# Designing a minibinder against a bacterial TetR family regulator

The target is a bacterial TetR family transcriptional regulator C-terminal domain-containing protein.

Target sequence: LFLAAFDAYRQQRTTDMQRVLEQEPARPAIEAFFHLLMGDLDTPALGCMSINQAVEMAPHDPEIRERVLTDFHRIEEALTRTIKRGQQSGSLTSPRSPRELARLLVLAYPGLQVMARAGYARTDLDDRLRLVLVNLDGGNQAH

Starting binder: DDDDDDDEEEEYAMALFEEFMRLLERVEDNGGDEESLQALLDFVASMSPEEALFLYLFMMYAANQ

Structure prediction before any mutation:
Amino acid sequence: LFLAAFDAYRQQRTTDMQRVLEQEPARPAIEAFFHLLMGDLDTPALGCMSINQAVEMAPHDPEIRERVLTDFHRIEEALTRTIKRGQQSGSLTSPRSPRELARLLVLAYPGLQVMARAGYARTDLDDRLRLVLVNLDGGNQAH
Amino acid sequence: DDDDDDDEEEEYAMALFEEFMRLLERVEDNGGDEESLQALLDFVASMSPEEALFLYLFMMYAANQ
């Protein structure tokens, strides 16, 4: 049954992301989170199938939409806590809202992957990611 | 193919995606300056949770093609 397999995948993936984001220090935790976010690690075929079906079904199926919205909120909150922790410790120097930074990062990273598939060089993609992640280290830009 | 009831949603999602990508490209073009980063941040902060989710799913699907 699709929903049962979907729920198992969602729960494992969300739990793994939360666990990684709770680690110290905050910056390596955020980098590890982005590694998991792309879903390319141990089970890319299974993960890709579940995500592709969620994307096709969520606009039309309230049960799917509510599940993915719940996961998105959970991950955004976890990333928010990790960013806030880094700001409070001084390891992340940006003064920007941790919730807004979390949303920016969750959207920007897959956006950069879309650009890579459209044929942009990997070096340019890495530079763009670095520029977005500089928001976490706002001290030098403030200077 | 009878997906005609979601044409407006797909057009709206494409508009969100295009604006997000334009703002992201602007960040690179300006070297990550404060104004470009703030404009991108303002845009993502203006989205409802459902809009942000739809953009996220759209990009994750496209990234896995």

All structures here are computer models, and all effects on binding are predicted by scoring them, not measured.

## Variant 1

The starting binder is the first reference, meaning the best design so far. Its Phe20 touches target Leu107 and Ala108, Leu41 meets target Arg96 and Leu104, and Leu57 meets target Val55 and Val68. What do p.Phe20Glu, p.Leu41Gln and p.Leu57Val do together?

Result: The variant is far inferior by the score and cannot be placed reliably. Polar groups probably suit these largely hydrophobic surfaces poorly, though no single replacement can be blamed.

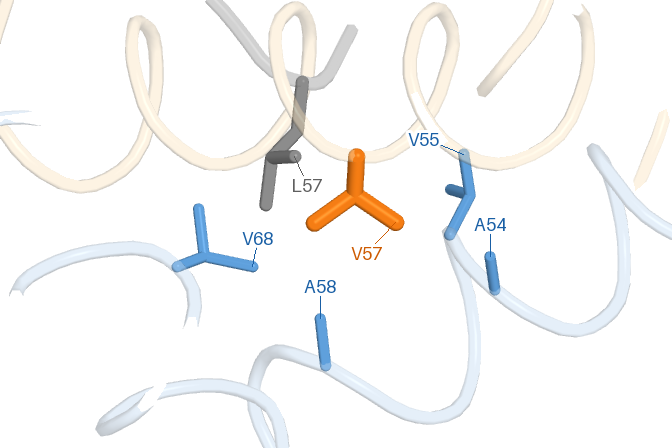
Replacement p.Leu57Val near target Val55, Ala58 and Val68, with the old side chain gray, the new one orange and target residues blue. Throughout, dashed lines are the polar contacts of just the one model drawn; the description keeps to bonds found in a majority of the models.

## Variant 2

Binder Leu24, Leu57 and Ala62 rest on target Leu112, Val55/Val68 and Val114, respectively. How do p.Leu24Ile, p.Leu57Phe and p.Ala62Ile fare?

Result: They are predicted to weaken binding, and the pose is uncertain. All remain hydrophobic, so altered shape or bulk may be responsible.

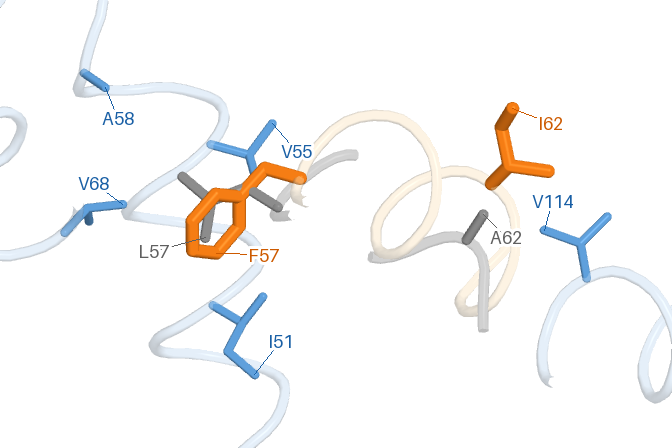
Replacements p.Leu57Phe and p.Ala62Ile near target Val55, Val68 and Val114.

## Variant 3

Binder Phe20 lies against target Leu107 and Ala108, Leu37 against target Asn135, and Val44 against target Arg103, Leu104 and Leu107. What follows from p.Phe20Trp, p.Leu37Thr and p.Val44Trp?

Result: Predicted binding is much weaker, with no dependable pose. The tryptophans may crowd each other around target Leu107.

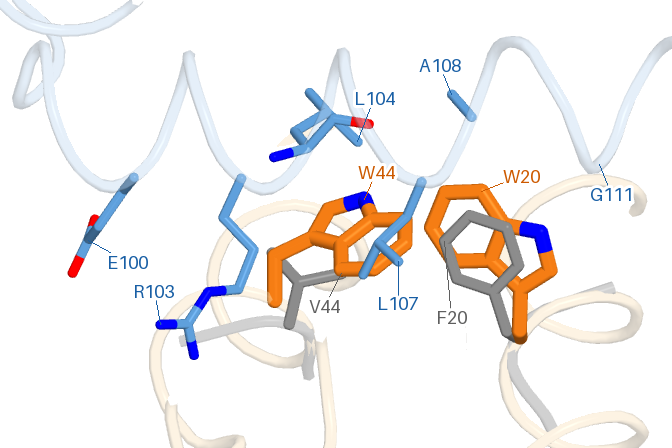
Replacements p.Val44Trp and p.Phe20Trp, overlaid on the earlier pose, near target Arg103, Leu104 and Leu107.

## Variant 4

Binder Glu28 touches target Leu131 and forms a salt bridge with target Arg128, while Val44 sits on target Arg103, Leu104 and Leu107. What is the effect of p.Glu28Gln with p.Val44Leu?

Result: This pair is inferior by the score, and its placement is unresolved. Glutamine cannot form the salt bridge, and leucine may be too long for position 44; their effects are not separated.

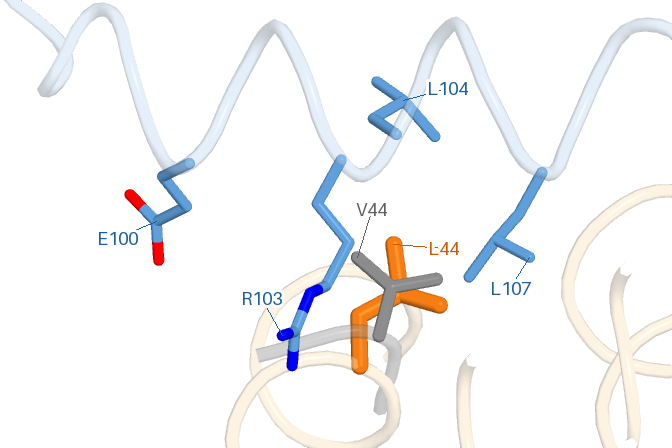
Replacement p.Val44Leu near target Glu100, Arg103, Leu104 and Leu107.

## Variant 5

Binder Glu34 pairs with target Arg96, and Met59 lies over target Leu107, Pro110 and Gly111. How does the design respond to p.Glu34Gly and p.Met59Glu?

Result: The pair is predicted to weaken binding greatly, and no trustworthy pose emerges. Burying a carboxylate on a nonpolar patch is a plausible cost, as is putting flexible glycine in a helix.

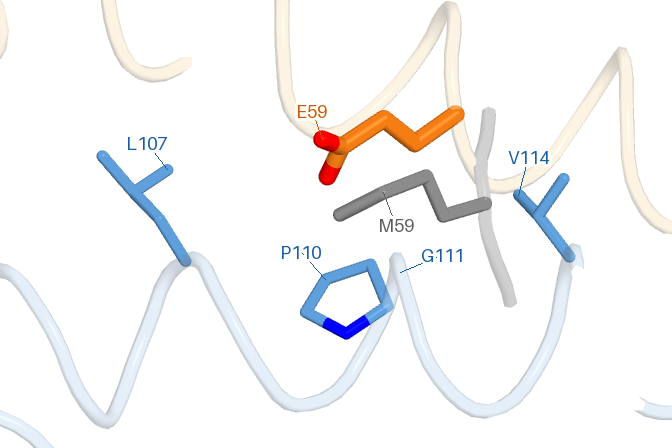
Replacement p.Met59Glu near target Leu107, Pro110, Gly111 and Val114.

## Variant 6

Binder Leu41 contacts target Arg96 and Leu104, Phe54 has no consistent partner, and Leu57 contacts target Val55 and Val68. What happens with p.Leu41Lys, p.Phe54Thr and p.Leu57Glu?

Result: By the score, the variant is far inferior, and its position is uncertain. Charges probably substitute badly for the leucines, especially lysine near target Arg96.

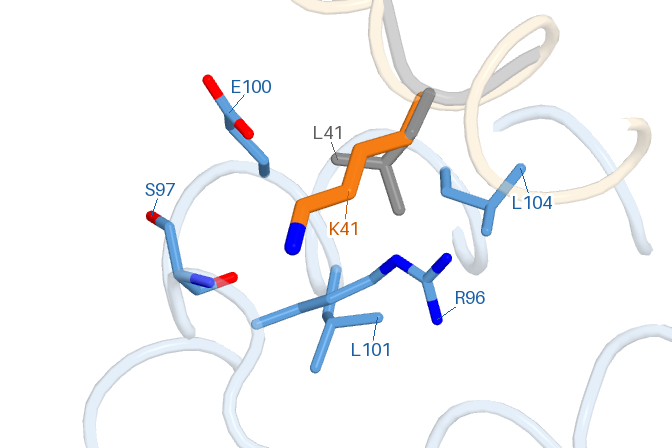
Replacement p.Leu41Lys, overlaid on the earlier pose, near target Arg96, Glu100 and Leu104.

## Variant 7

Binder Glu28 bridges to target Arg128 and touches target Leu131; Tyr56 contacts target Phe72, Val106 and Pro110. Where do p.Glu28Lys and p.Tyr56Phe lead?

Result: Predicted binding is about unchanged, so the reference stays. Lys28 keeps both neighbours despite facing a like charge, and Phe56 meets target Val68, Phe72 and Pro110. The salt bridge and the tyrosine hydroxyl both seem dispensable, unless opposing effects cancel.

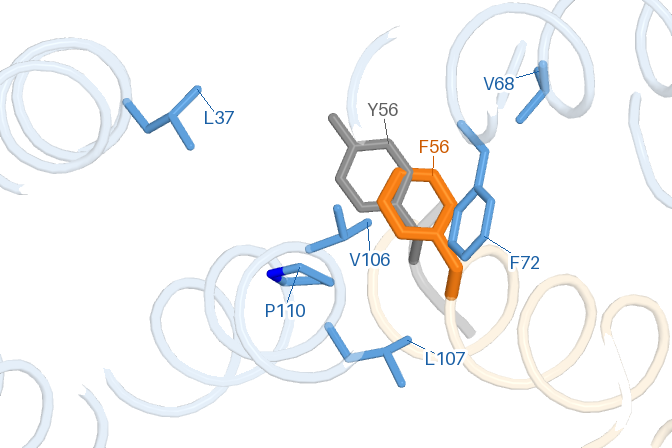
Replacement p.Tyr56Phe near target Val68, Phe72, Val106 and Pro110.

## Variant 8

Binder Glu50 has no regular target partner, Leu53 touches target Leu69 and Phe72, and Met60 touches target Ile51 and Pro110. What comes of p.Glu50Asp, p.Leu53Asn and p.Met60Ile?

Result: The variant is comparable by the score and is not kept. Asp50 remains unengaged, while Ile60 meets target Val55 and Pro110. Asn53 retains target Leu69 and hydrogen-bonds to target His73, perhaps offsetting its lost contact with Phe72.

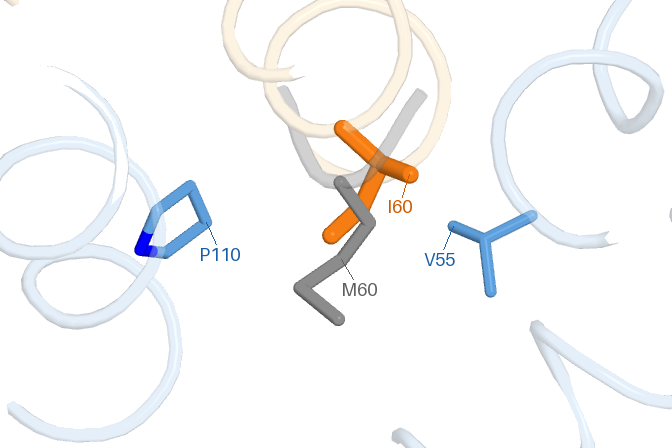
Replacement p.Met60Ile near target Val55 and Pro110, with the old binder overlaid on the new pose.

## Variant 9

Binder Pro49 grazes target Arg103, Leu53 rests on target Leu69 and Phe72, and Tyr56 on target Phe72, Val106 and Pro110. How do p.Pro49Asp, p.Leu53His and p.Tyr56Phe compare with the reference?

Result: They are predicted to strengthen binding greatly, and this becomes the reference. Asp49 forms a salt bridge with target Arg103. His53 keeps leucine's contacts and hydrogen-bonds to target His73, while Phe56 meets target Val68, Phe72, Leu107 and Pro110. Elsewhere, binder Asp42 pairs with target Arg96. Adding polar partners while preserving packing probably helps, though no replacement is isolated.

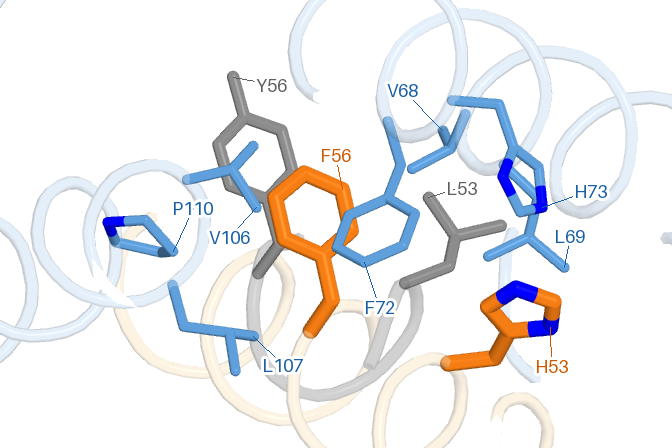
Replacements p.Tyr56Phe and p.Leu53His near target Leu69, Phe72, His73 and Pro110.

## Variant 10

Binder Glu28 still pairs with target Arg128 and touches target Leu131; Leu37 now contacts target Val134 and Asn135. What do p.Glu28Lys and p.Leu37Lys bring?

Result: The score shows little difference, and the reference stands. Lys28 touches target Leu131 and again lies near positively charged Arg128. Lys37 keeps leucine's contacts, presumably through its hydrocarbon stem, and hydrogen-bonds to the backbone of target Asp137.

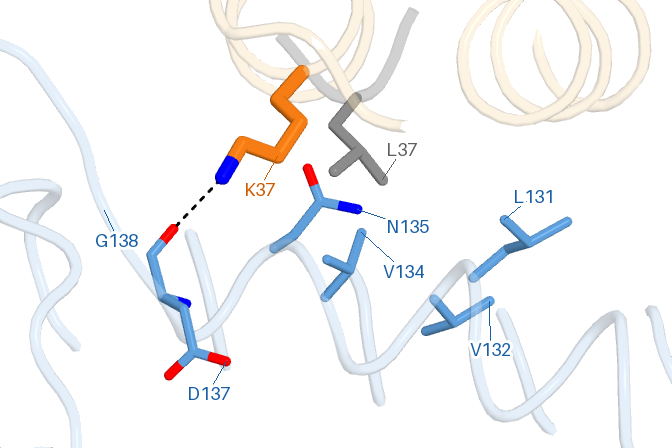
Replacement p.Leu37Lys near target Val134, Asn135 and Asp137.

## Variant 11

In the reference, binder Glu34 only brushes target Gly139, and Met60 contacts target Val55 and Pro110. What is the outcome of p.Glu34Gln with p.Met60Leu?

Result: Superior by the score, this becomes the new reference. Gln34 settles against target Gly139, as does Leu37, and the backbones of binder Gly31 and Gly32 hydrogen-bond to target Gln141. Leu60 only skims target Val55, Val68, Pro110 and Gln113. The gain may come from closer loop contact, but the replacements are not tested separately.

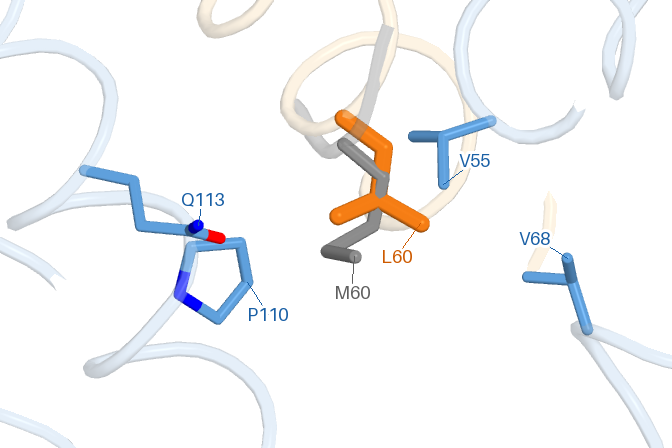
Replacement p.Met60Leu near target Val55, Val68, Pro110 and Gln113.

## Variant 12

Binder Leu24 now lies on target Met115, and Leu57 on target Arg65, Val68 and Leu69. How do p.Leu24Ile and p.Leu57Phe perform here?

Result: Binding is predicted to weaken. Ile24 scarcely reaches target Met115, whereas Phe57 keeps leucine's partners and adds target Ala58. The hydrogen bonds to target Gln141 disappear, suggesting that the new shapes shift the binder.

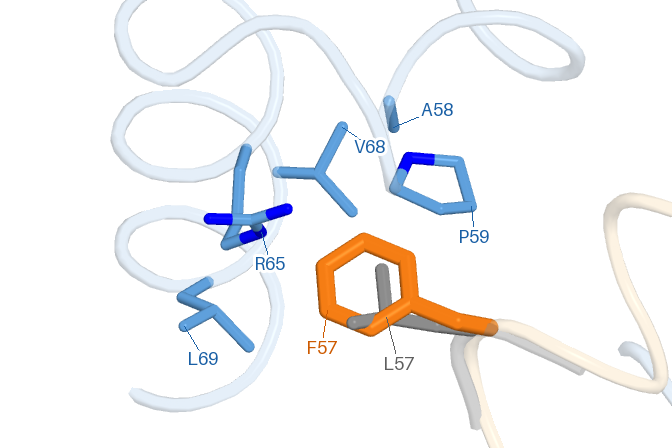
Replacement p.Leu57Phe near target Ala58, Arg65, Val68 and Leu69.

## Variant 13

Binder Leu37 contacts target Val134, Asn135 and Gly139, Gln38 grazes target Asn135 and Gly138, and Ala63 touches target Gln113 and Val114. What do p.Leu37Asn, p.Gln38His and p.Ala63Glu change?

Result: The variant proves far inferior by the score. Asn37 hydrogen-bonds to target Asn135 but loses the other partners, and His38 only brushes target Arg96. Glu63 gains a salt bridge with target Arg117, yet binder Met21 and Leu24 leave target Met115. Lost packing probably outweighs the new polar bonds.

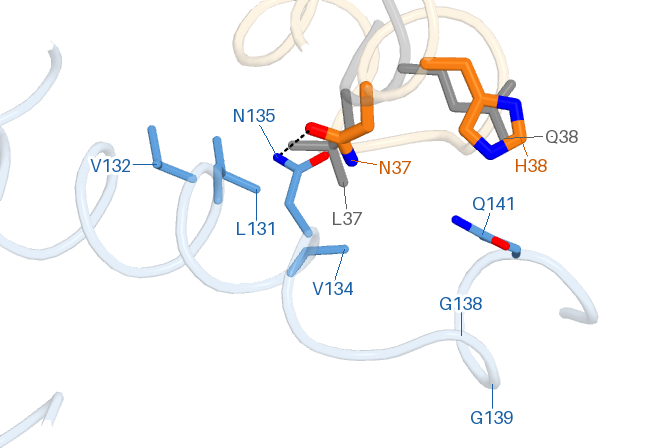
Replacements p.Leu37Asn and p.Gln38His near target Val134, Asn135, Gly138 and Gly139.

## Variant 14

Binder Asp2 has no lasting target contact, Gln38 skims target Asn135 and Gly138, and Leu57 meets target Arg65, Val68 and Leu69. What results from p.Asp2Met, p.Gln38Asn and p.Leu57Phe?

Result: Together they are predicted to weaken binding. Met2 stays unengaged, Asn38 grazes target Arg96, and Phe57 again adds target Ala58. The binder's first helix loses packing on target Val114 and Met115. Every variant carrying Phe57 is inferior, which suggests a poor fit without proving it.

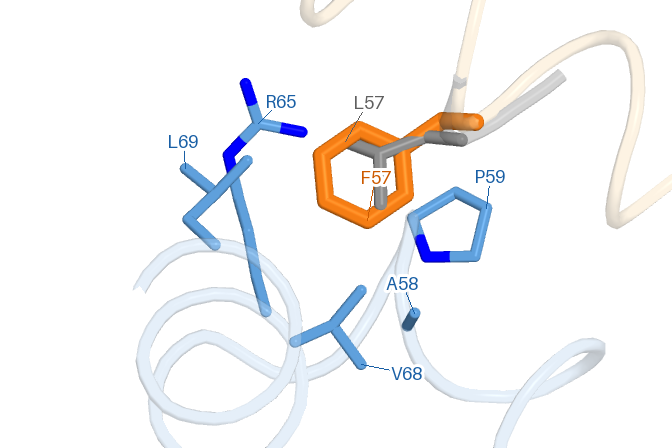
Replacement p.Leu57Phe beside target Ala58, Pro59, Arg65, Val68 and Leu69.

## Variant 15

Binder Glu28 touches target Arg128, and Ala52 touches target Arg103. Gln65 hydrogen-bonds to target Glu56 and, through backbone, to target Arg117. How do p.Glu28Trp, p.Ala52Glu and p.Gln65Asp fare?

Result: The combination is inferior by the score. Trp28 spreads across target Met115, Arg128 and Leu131. Glu52 pairs with target Arg103 but approaches negatively charged target Glu76. Asp65 disengages, and the bonds to target Gln141 vanish. Repulsion and lost hydrogen bonds may outweigh the added contacts.

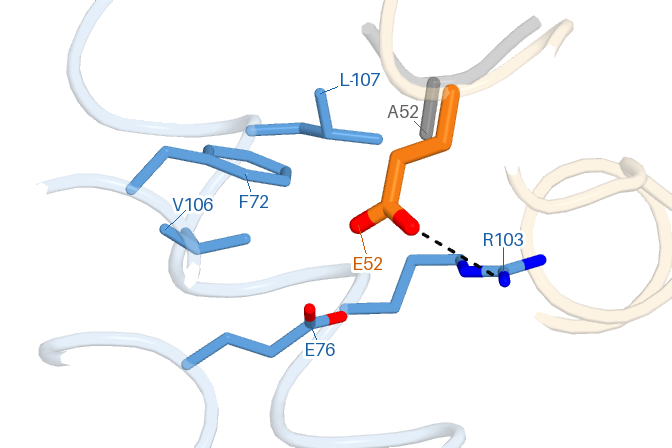
Replacement p.Ala52Glu near target Phe72, Glu76, Arg103 and Leu107.

## Variant 16

Binder Glu28 rests on target Arg128, Leu37 on target Val134, Asn135 and Gly139, and Gln65 bonds to target Glu56 and Arg117. What is the effect of p.Glu28Arg, p.Leu37Lys and p.Gln65Tyr?

Result: Predicted binding weakens sharply. Arg28 faces the like charge of target Arg128, Lys37 reaches the backbone of target Asp137 but loses Gly139, and Tyr65 finds no stable partner. Positive charges at 28 and 37 were tolerated in variant 10, so losing Gln65, or packing in the first helix, may matter more.

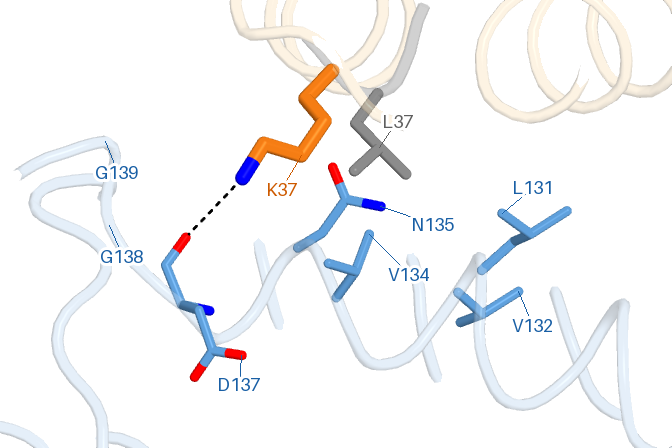
Replacement p.Leu37Lys near target Val134, Asn135, Asp137 and Gly139.

## The best design

Variant 11 is the best overall, far superior to the start by the score and with a confidently modelled interface. It carries p.Glu34Gln, p.Pro49Asp, p.Leu53His, p.Tyr56Phe and p.Met60Leu.

Final binder: DDDDDDDEEEEYAMALFEEFMRLLERVEDNGGDQESLQALLDFVASMSDEEAHFLFLFMLYAANQ

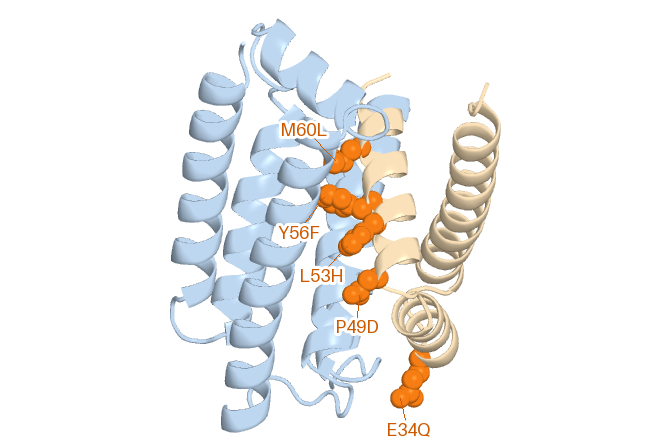
The final complex, with the target pale blue, the binder pale orange and side chains that differ from the start as orange spheres.

## What this target wants

The predictions favor a hydrophobic centre: binder Phe20, Leu40, Leu41, Val44, Leu55, Phe56 and Met59 covering target Leu104, Leu107 and Pro110. Around it, they favor keeping Phe17, Met21 and Leu24 on target Val114 and Met115, Leu57 on target Val68 and Leu69, and a long hydrocarbon chain at 37 on target Val134.

At the edges, they favor acidic residues at binder positions 42 and 49, facing target Arg96, Arg99 and Arg103, and a ring at 53 that both packs on target Phe72 and hydrogen-bonds to His73. The best design also uses neutral Gln34 by target Gly139, a glycine loop bonding to target Gln141, and Gln65 bonding to target Glu56. Charge at binder position 28 appears less important.

The predictions disfavor combinations that put charges at binder positions 20, 41, 57 or 59, add bulk at 20, 44 or 57, or trade existing packing for a salt bridge. Because replacements always come in groups, each preference remains an inference.